Side-chain replacements in a nanobody designed against a glycoside hydrolase family 104 protein

Target, from Pseudomonadota: MIEKLRAALADTNVRAFLHVIRAGEGTADDDGYRRQFGGELFTDFSRHPNRAITKTLGDKQLTSTAAGAYQFLGRTWSECQAALNLPDFSPASQDLAAVFLIARRKGLRACHSRPS

Starting nanobody: QVQLVESGGGLVQPGGSLRLSCAASGFDIDLYTMGWFRQDPGKEREFVAALRSLGDGGAYADSVKGRFTISRDNAKNTLYLQMNNPKPEDTAVYYCARRRPNSNGFLLGDFGYWGQGTQVTVSS

Predicted starting complex, target first:
């Protein structure tokens, strides 16, 4: 499974697709792999920061653990890490997780439900 | 041409339910962060909920968390807002929006494409 995802990442069209997603998340810049919800950067690629950050939006509050180039929620990252046996939260691991989620989403869309 | 068309608004009783739809055209809804905002007369539009491209859960304003659910159907290219247990203060015009490229916030100015809105009225 992971080797097919690594091969997919060598495809120029896949890389372009990921860049579109990064642009849509505001993480297409050089610091995008280190970006947390709210814009603050983390420095340790050994793990997802899993930091709940609260932003005030006028008189409302919003809390998120989103981090990285694809703004993975802490629980979403844990799922991908377990499924792919990812060793860290490096840019390479983030890209693999992103392609994994895209491939899984396409399978769900094709079937309208998960295969049993 | 990017288009967003909301529907499903109307009158709902407190404690009932209503589902809003936002049909998108000109782009793939699953490549962008999408949001719902709402507006009372004379006030600024306020954030309700958002759904990220690769996110598996929505982000919600505290005032609607636990009652509203944002979702999408990629095959229909349509965004939804399920409104459960609405309250009179949820009465507003609801707008579907797409976040601007290279923006990562949920402020009004972070969203660059908007639908025309759908009225939701929760009876008092």

The site comprised a helical stretch of the target from F17 to E25, a loop around F37, strand residues from L57 to S64, the segment from Y70 to T76 and a helix bearing R105. Both chains were numbered sequentially, without an antibody numbering scheme. Replacements always refer to the binder, and the partners they touched belong to the target. All structures and effects on binding were computational predictions, not measurements. Each variant was built on and compared with the reference, the best design up to that point.

Variant 1 introduced R52F/G55S/S103Y into the starting design. In CDR2, R52 formed a salt bridge with target E25 and G55 had no steady partner; in CDR3, S103 grazed target G24 to G26. The variant was expected to enhance affinity and became the reference. F52 lay against target E25, F37, A66, Q71 and L73, S55 met L73, and Y103 remained peripheral. Broader nonpolar packing may have outweighed the lost salt bridge, although no replacement was isolated.

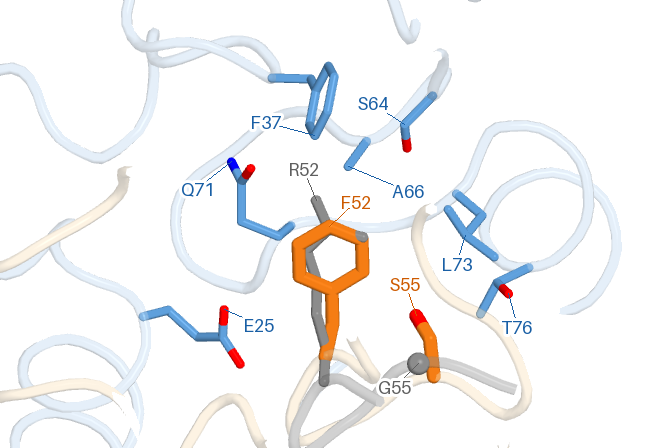
R52F/G55S near target E25, F37 and L73, with old side chains in gray, new ones in orange and target residues in blue. The close-ups each come from a single predicted structure, whose polar contacts are dashed; the text follows the consensus of the predictions, so the two can differ.

Variant 2 carried Y32S/S55T/N102T. Y32 in CDR1 rested on target G24, S55 on L73, and N102 shared a backbone hydrogen bond with A23. The combination was expected to reduce affinity greatly. The binder could not be placed reliably, leaving the cause unresolved.

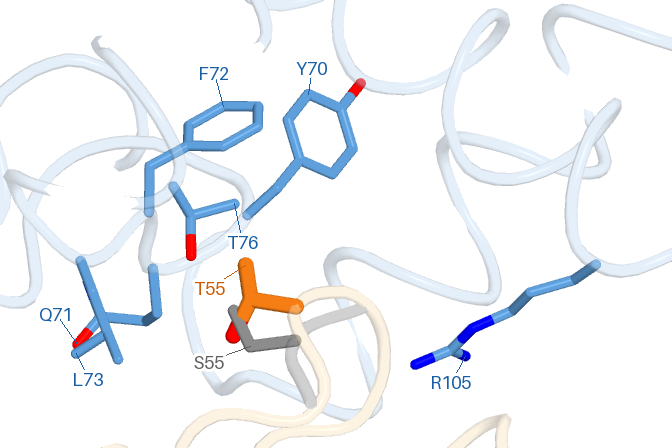
S55T beside target Q71, L73 and T76.

Variant 3 made the single CDR3 replacement N104F, where asparagine had only brushed target E25, G26, R35 and G39. It was expected to enhance affinity and was retained. The ring settled against target G26, R35, G38 and G39, probably because glycines leave backbone exposed for a flat side chain to cover.

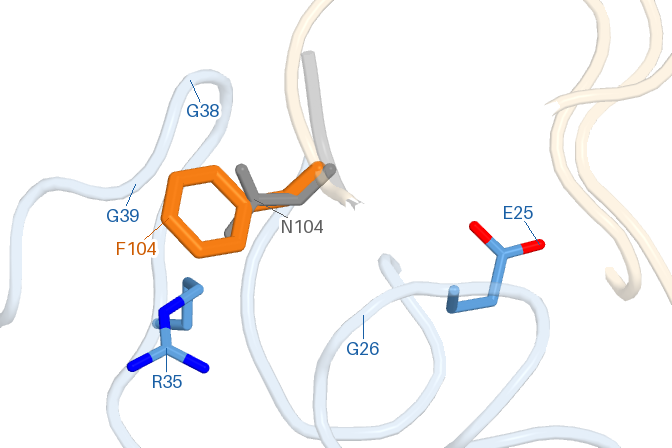
N104F with target G26, R35, G38 and G39.

Variant 4 altered CDR1 with L31S/T33V. L31 had contacted target F17 and I21, and T33 had hydrogen-bonded to E25. The pair was expected to enhance affinity and was carried forward. S31 made only slight contact, while V33 packed against E25. Binder R99 gained a hydrogen bond to the E25 backbone and binder S55 reached target T76, suggesting that the neighboring loops seated better.

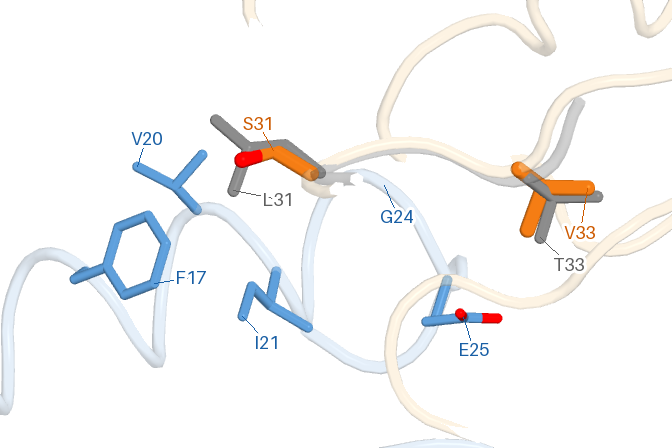
L31S/T33V with target F17, I21 and E25.

Variant 5 combined D56G/F104Y. D56 formed a salt bridge with target R104 while lying near the like-charged E79, and binder F104 covered target R35, G38 and G39. A large reduction in affinity was expected. Y104 kept those contacts, but G56 had none, and binder S55 lost its hold on target L73. Glycine may have loosened CDR2.

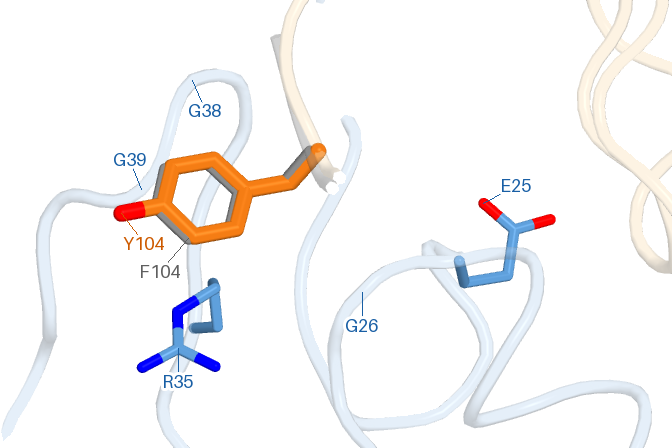
F104Y with target R35, G38 and G39.

Variant 6 restored three starting residues through V33T/F52R/S55G. V33 touched target E25, F52 occupied the patch around F37, and S55 hydrogen-bonded to the backbone of Q71 and L73. These reversions were expected to reduce affinity sharply. T33 and R52 regained polar contacts with E25, but G55 was disengaged and binder D62 lost target Q61. Pairing with E25 apparently could not repay the lost packing and backbone bonds.

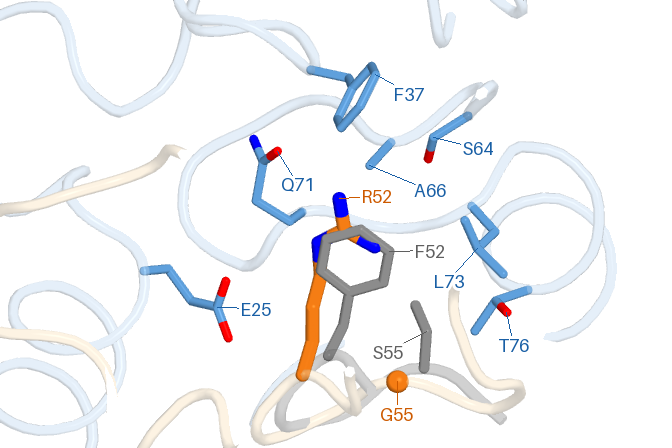
F52R/S55G with target E25, F37, Q71 and L73.

In variant 7, S55D/Y103F replaced the same backbone-bonding serine and a tyrosine that skimmed target A23 to G26. The pair was expected to reduce affinity. F103 stayed peripheral, while D55 bonded to target L73 and T76 but no longer to Q71. A carboxylate may fit poorly where a hydroxyl can both donate and accept hydrogen bonds.

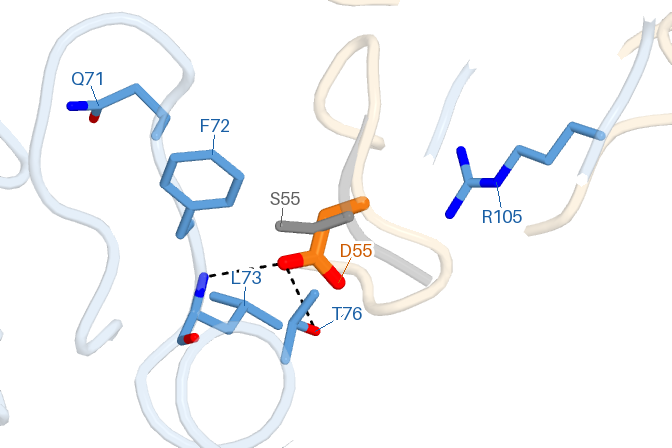
S55D with target Q71, L73 and T76.

Variant 8 carried D30W/S53K/F104S. D30 formed a salt bridge with target R105, the S53 backbone bonded to E25 and R105, and F104 covered the loop around G38. Affinity was expected to fall steeply. No dependable binding orientation emerged, so crowding by the larger residues could not be distinguished from loss of the ring.

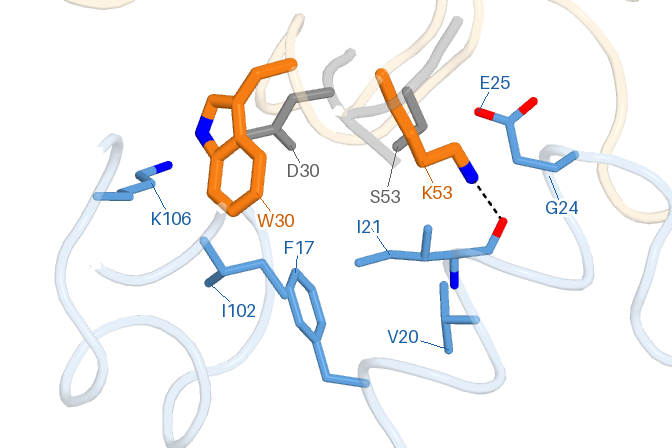
D30W/S53K near target F17, I21, E25 and I102.

Variant 9 paired G57F/F104T. G57 had lightly touched target L73 and R75, and F104 lay over R35, G38 and G39. The variant was expected to reduce affinity. F57 packed against L73 and R75, but binder S55 lost its bonds to the target backbone, and T104 rested only on G26. Either loss could have contributed.

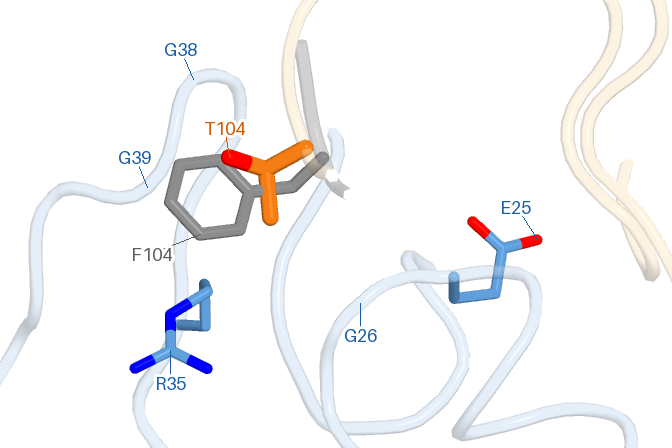
F104T with target G26, R35, G38 and G39.

Variant 10 changed CDR3 through F104Y/L107G/L108S. F104 covered the loop around target G38, L107 scarcely reached L57, and L108 had no stable partner. The set was expected to enhance affinity and became the reference. Y104 kept the ring's contacts, and G107 and S108 added none, so the contacts did not explain the gain. Tolerance of tyrosine here pointed to D56G as the likelier liability in variant 5.

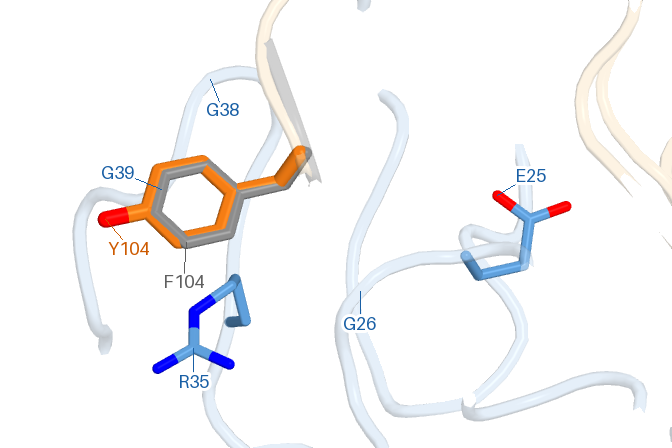
F104Y beside target G26, R35, G38 and G39.

Variant 11 introduced D30N/Y103G, replacing the salt-bridge partner of target R105 and a ring at the edge of G24 to G26. Affinity was expected to remain about the same, and the reference was kept. N30 still leaned on R105, G103 made little contact, and binder R99 and P101 gained contacts with target G24 and A23, respectively. The bridge and ring seemed dispensable, unless these gains offset their loss.

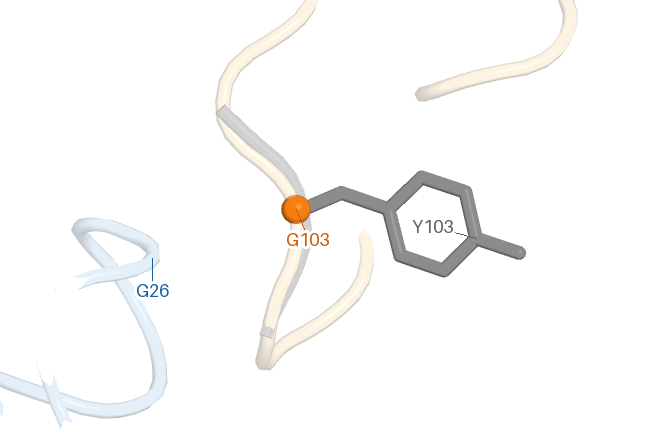
Y103G beside target G26.

Variant 12 carried F52R/A59F/P101Y. F52 contacted target F37, A66, Q71 and L73, A59 met F37, and P101 grazed A23. It was expected to reduce affinity greatly. F59 added target L62 and Y101 packed against A23, but R52 gave up F37, A66 and L73 while pairing with E25. As in variant 6, a charged side chain seemed ill suited to this largely nonpolar patch.

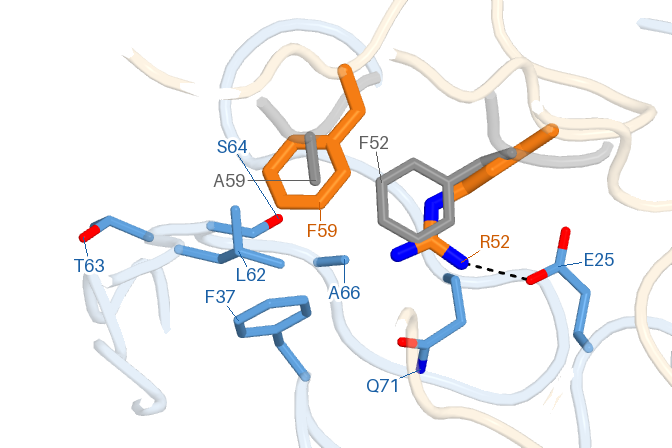
F52R/A59F with target E25, F37, L62 and Q71.

Variant 13 tested G57F alone, at a glycine just within reach of target L73. It was expected to reduce affinity. The ring again met L73 and R75, and binder S55 again lost its bonds to target Q71 and L73 and its contact with T76. The added bulk probably shifted CDR2, costing more than the new packing supplied.

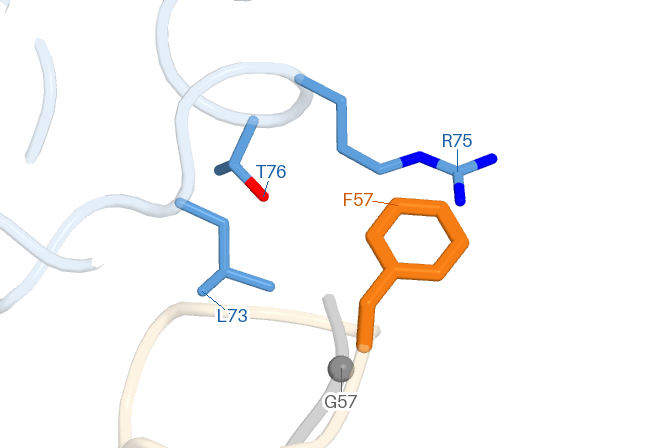
G57F with target L73, R75 and T76.

Variant 14, F52R/Y104N, exchanged the rings lying against target F37 and G38 for the starting residues. A large reduction in affinity was expected. R52 paired with E25, binder V33 and S53 lost contacts with that glutamate, and N104 only skimmed its loop. The result was consistent with the loss of two aromatic packing surfaces.

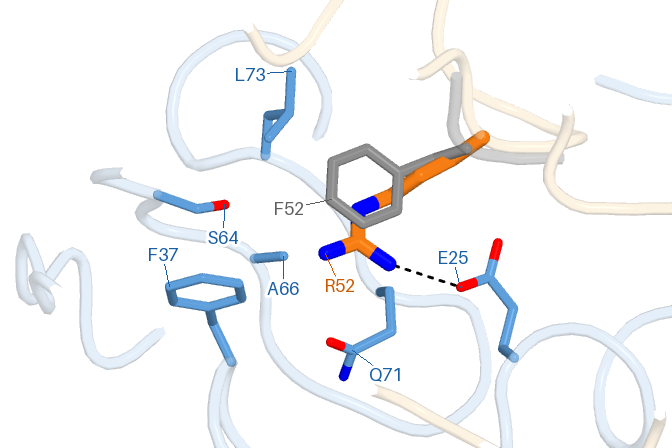
F52R with target E25, F37, A66 and Q71.

Variant 15 made the replacements F52S/P101F, where F52 filled the patch around target F37 and P101 lay at the margin of A23. The pair was expected to reduce affinity strongly. F101 packed against A23 and G24, but S52 merely grazed E25, and binder S55 and A59 lost contacts. Serine was probably too small to fill the space.

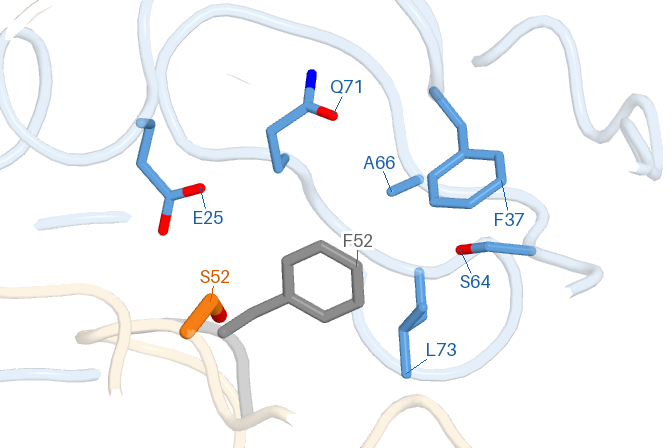
F52S with target E25, F37, A66 and L73.

Variant 16 combined L54I/R99S. L54 sat among target I21, Y70 and A98, and R99 held E25 through a salt bridge and a bond to its backbone. The variant was expected to reduce affinity greatly, and no reliable complex was obtained. Loss of the charge pair and altered side-chain branching were both plausible causes.

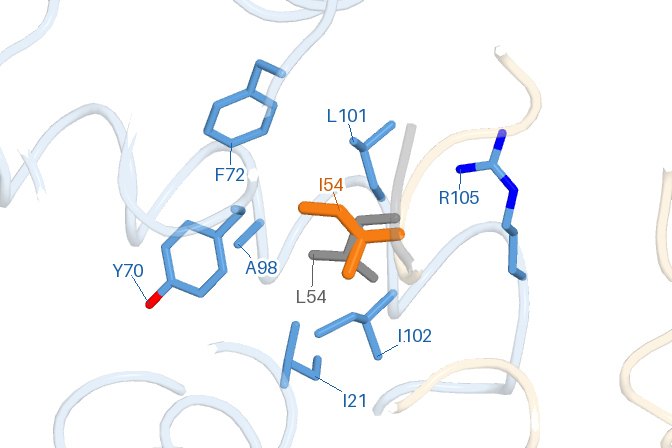
L54I with target I21, Y70 and A98.

Variant 17 carried F52Y/S55V/N102P. F52 lay against target F37 and its neighbors, S55 bonded to Q71 and L73, and N102 to the A23 backbone. Affinity was expected to drop sharply. Y52 hydrogen-bonded to target S64 but left F37 and L73, V55 packed against F72 and T76, and P102 only brushed G26. Valine lacks a hydroxyl and proline a backbone NH, which probably explained the missing hydrogen bonds.

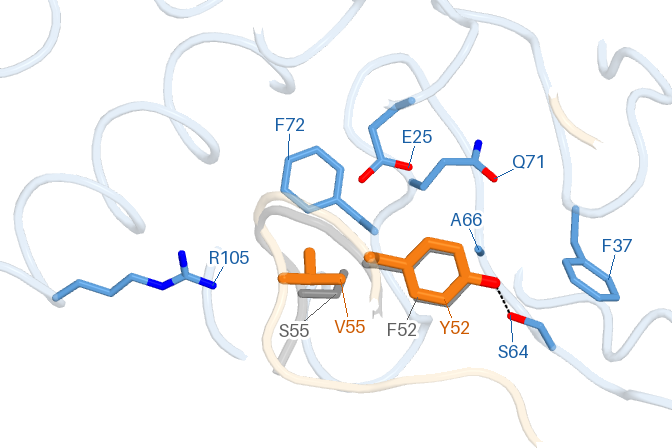
F52Y/S55V with target F37, S64, Q71 and F72.

Variant 18 introduced L54F/P101M/F106L. L54 contacted target I21, Y70 and A98, P101 grazed A23, and F106 spanned F37 and L62. The set was expected to reduce affinity greatly. F54 additionally reached target F72, L101, I102 and R105, and M101 met A23 and G24, whereas L106 lost L62. The extra contacts at position 54 may have reflected crowding, though its effect was not isolated.

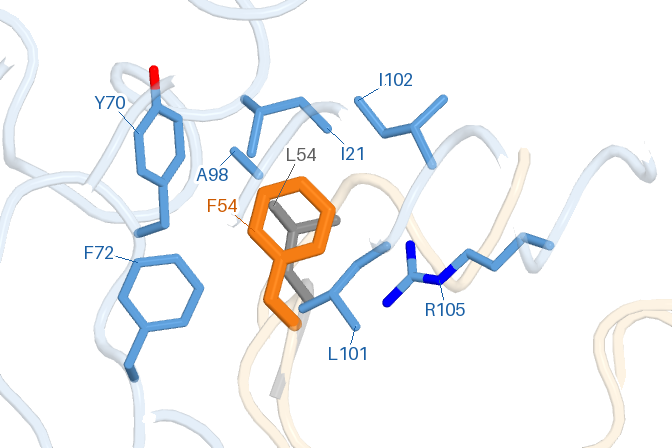
L54F with target I21, Y70, F72, A98 and I102.

Variant 19 comprised D30F/S55G/Y103P. D30 paired with target R105, S55 bonded to Q71 and L73, and Y103 skimmed G24 to G26. It was expected to reduce affinity sharply. F30 rested on I102 and R105 and P103 on E25 and G26, but G55 had no steady partner. Binder R99 also lost its salt bridge, and binder Y104 its contact with target R35. The new packing apparently did not compensate.

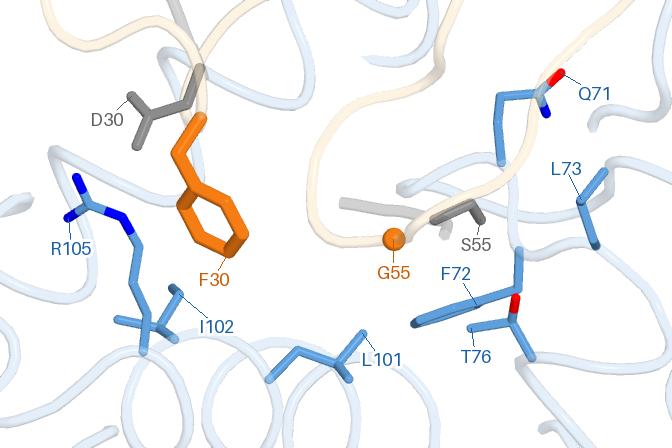
D30F/S55G with target Q71, L73, I102 and R105.

The best design overall was variant 10, which was expected to have far higher affinity than the starting nanobody. It had accumulated L31S/T33V/R52F/G55S/S103Y/N104Y/L107G/L108S.

Final nanobody: QVQLVESGGGLVQPGGSLRLSCAASGFDIDSYVMGWFRQDPGKEREFVAALFSLSDGGAYADSVKGRFTISRDNAKNTLYLQMNNPKPEDTAVYYCARRRPNYYGFGSGDFGYWGQGTQVTVSS

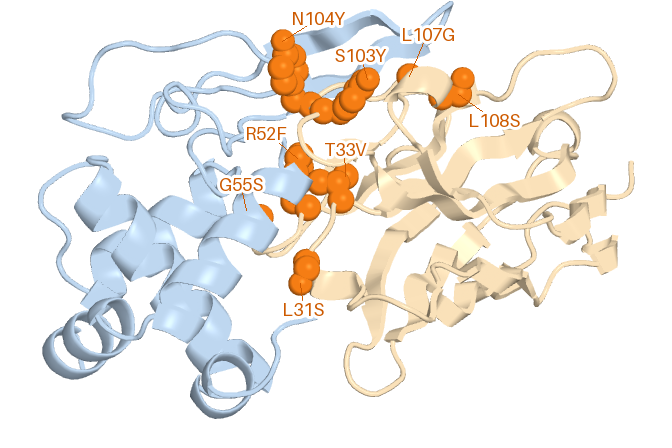
The final complex, with the target in pale blue, the binder in pale orange and side chains that differ from the start as orange spheres.

Taken together, the predictions favored a binder with two aromatic anchors: phenylalanine at position 52 against target F37, A66, Q71 and L73, and phenylalanine or tyrosine at 104 over target R35, G38 and G39. They also favored serine at 55 to bond with the target backbone, glycine at 57, and the S31/V33 pair in CDR1. The preferred interface retained binder L54 and F106 for nonpolar packing, R99 opposite target E25, N102 for its backbone bond, and S53 and D56 in CDR2, although these were changed only in combinations. Binder positions 30 and 103 appeared more tolerant, accepting asparagine and glycine together. The predictions argued against arginine or serine at 52, small polar residues at 104, a bulky ring at 57, and added packing that came at the expense of existing hydrogen bonds to the target backbone.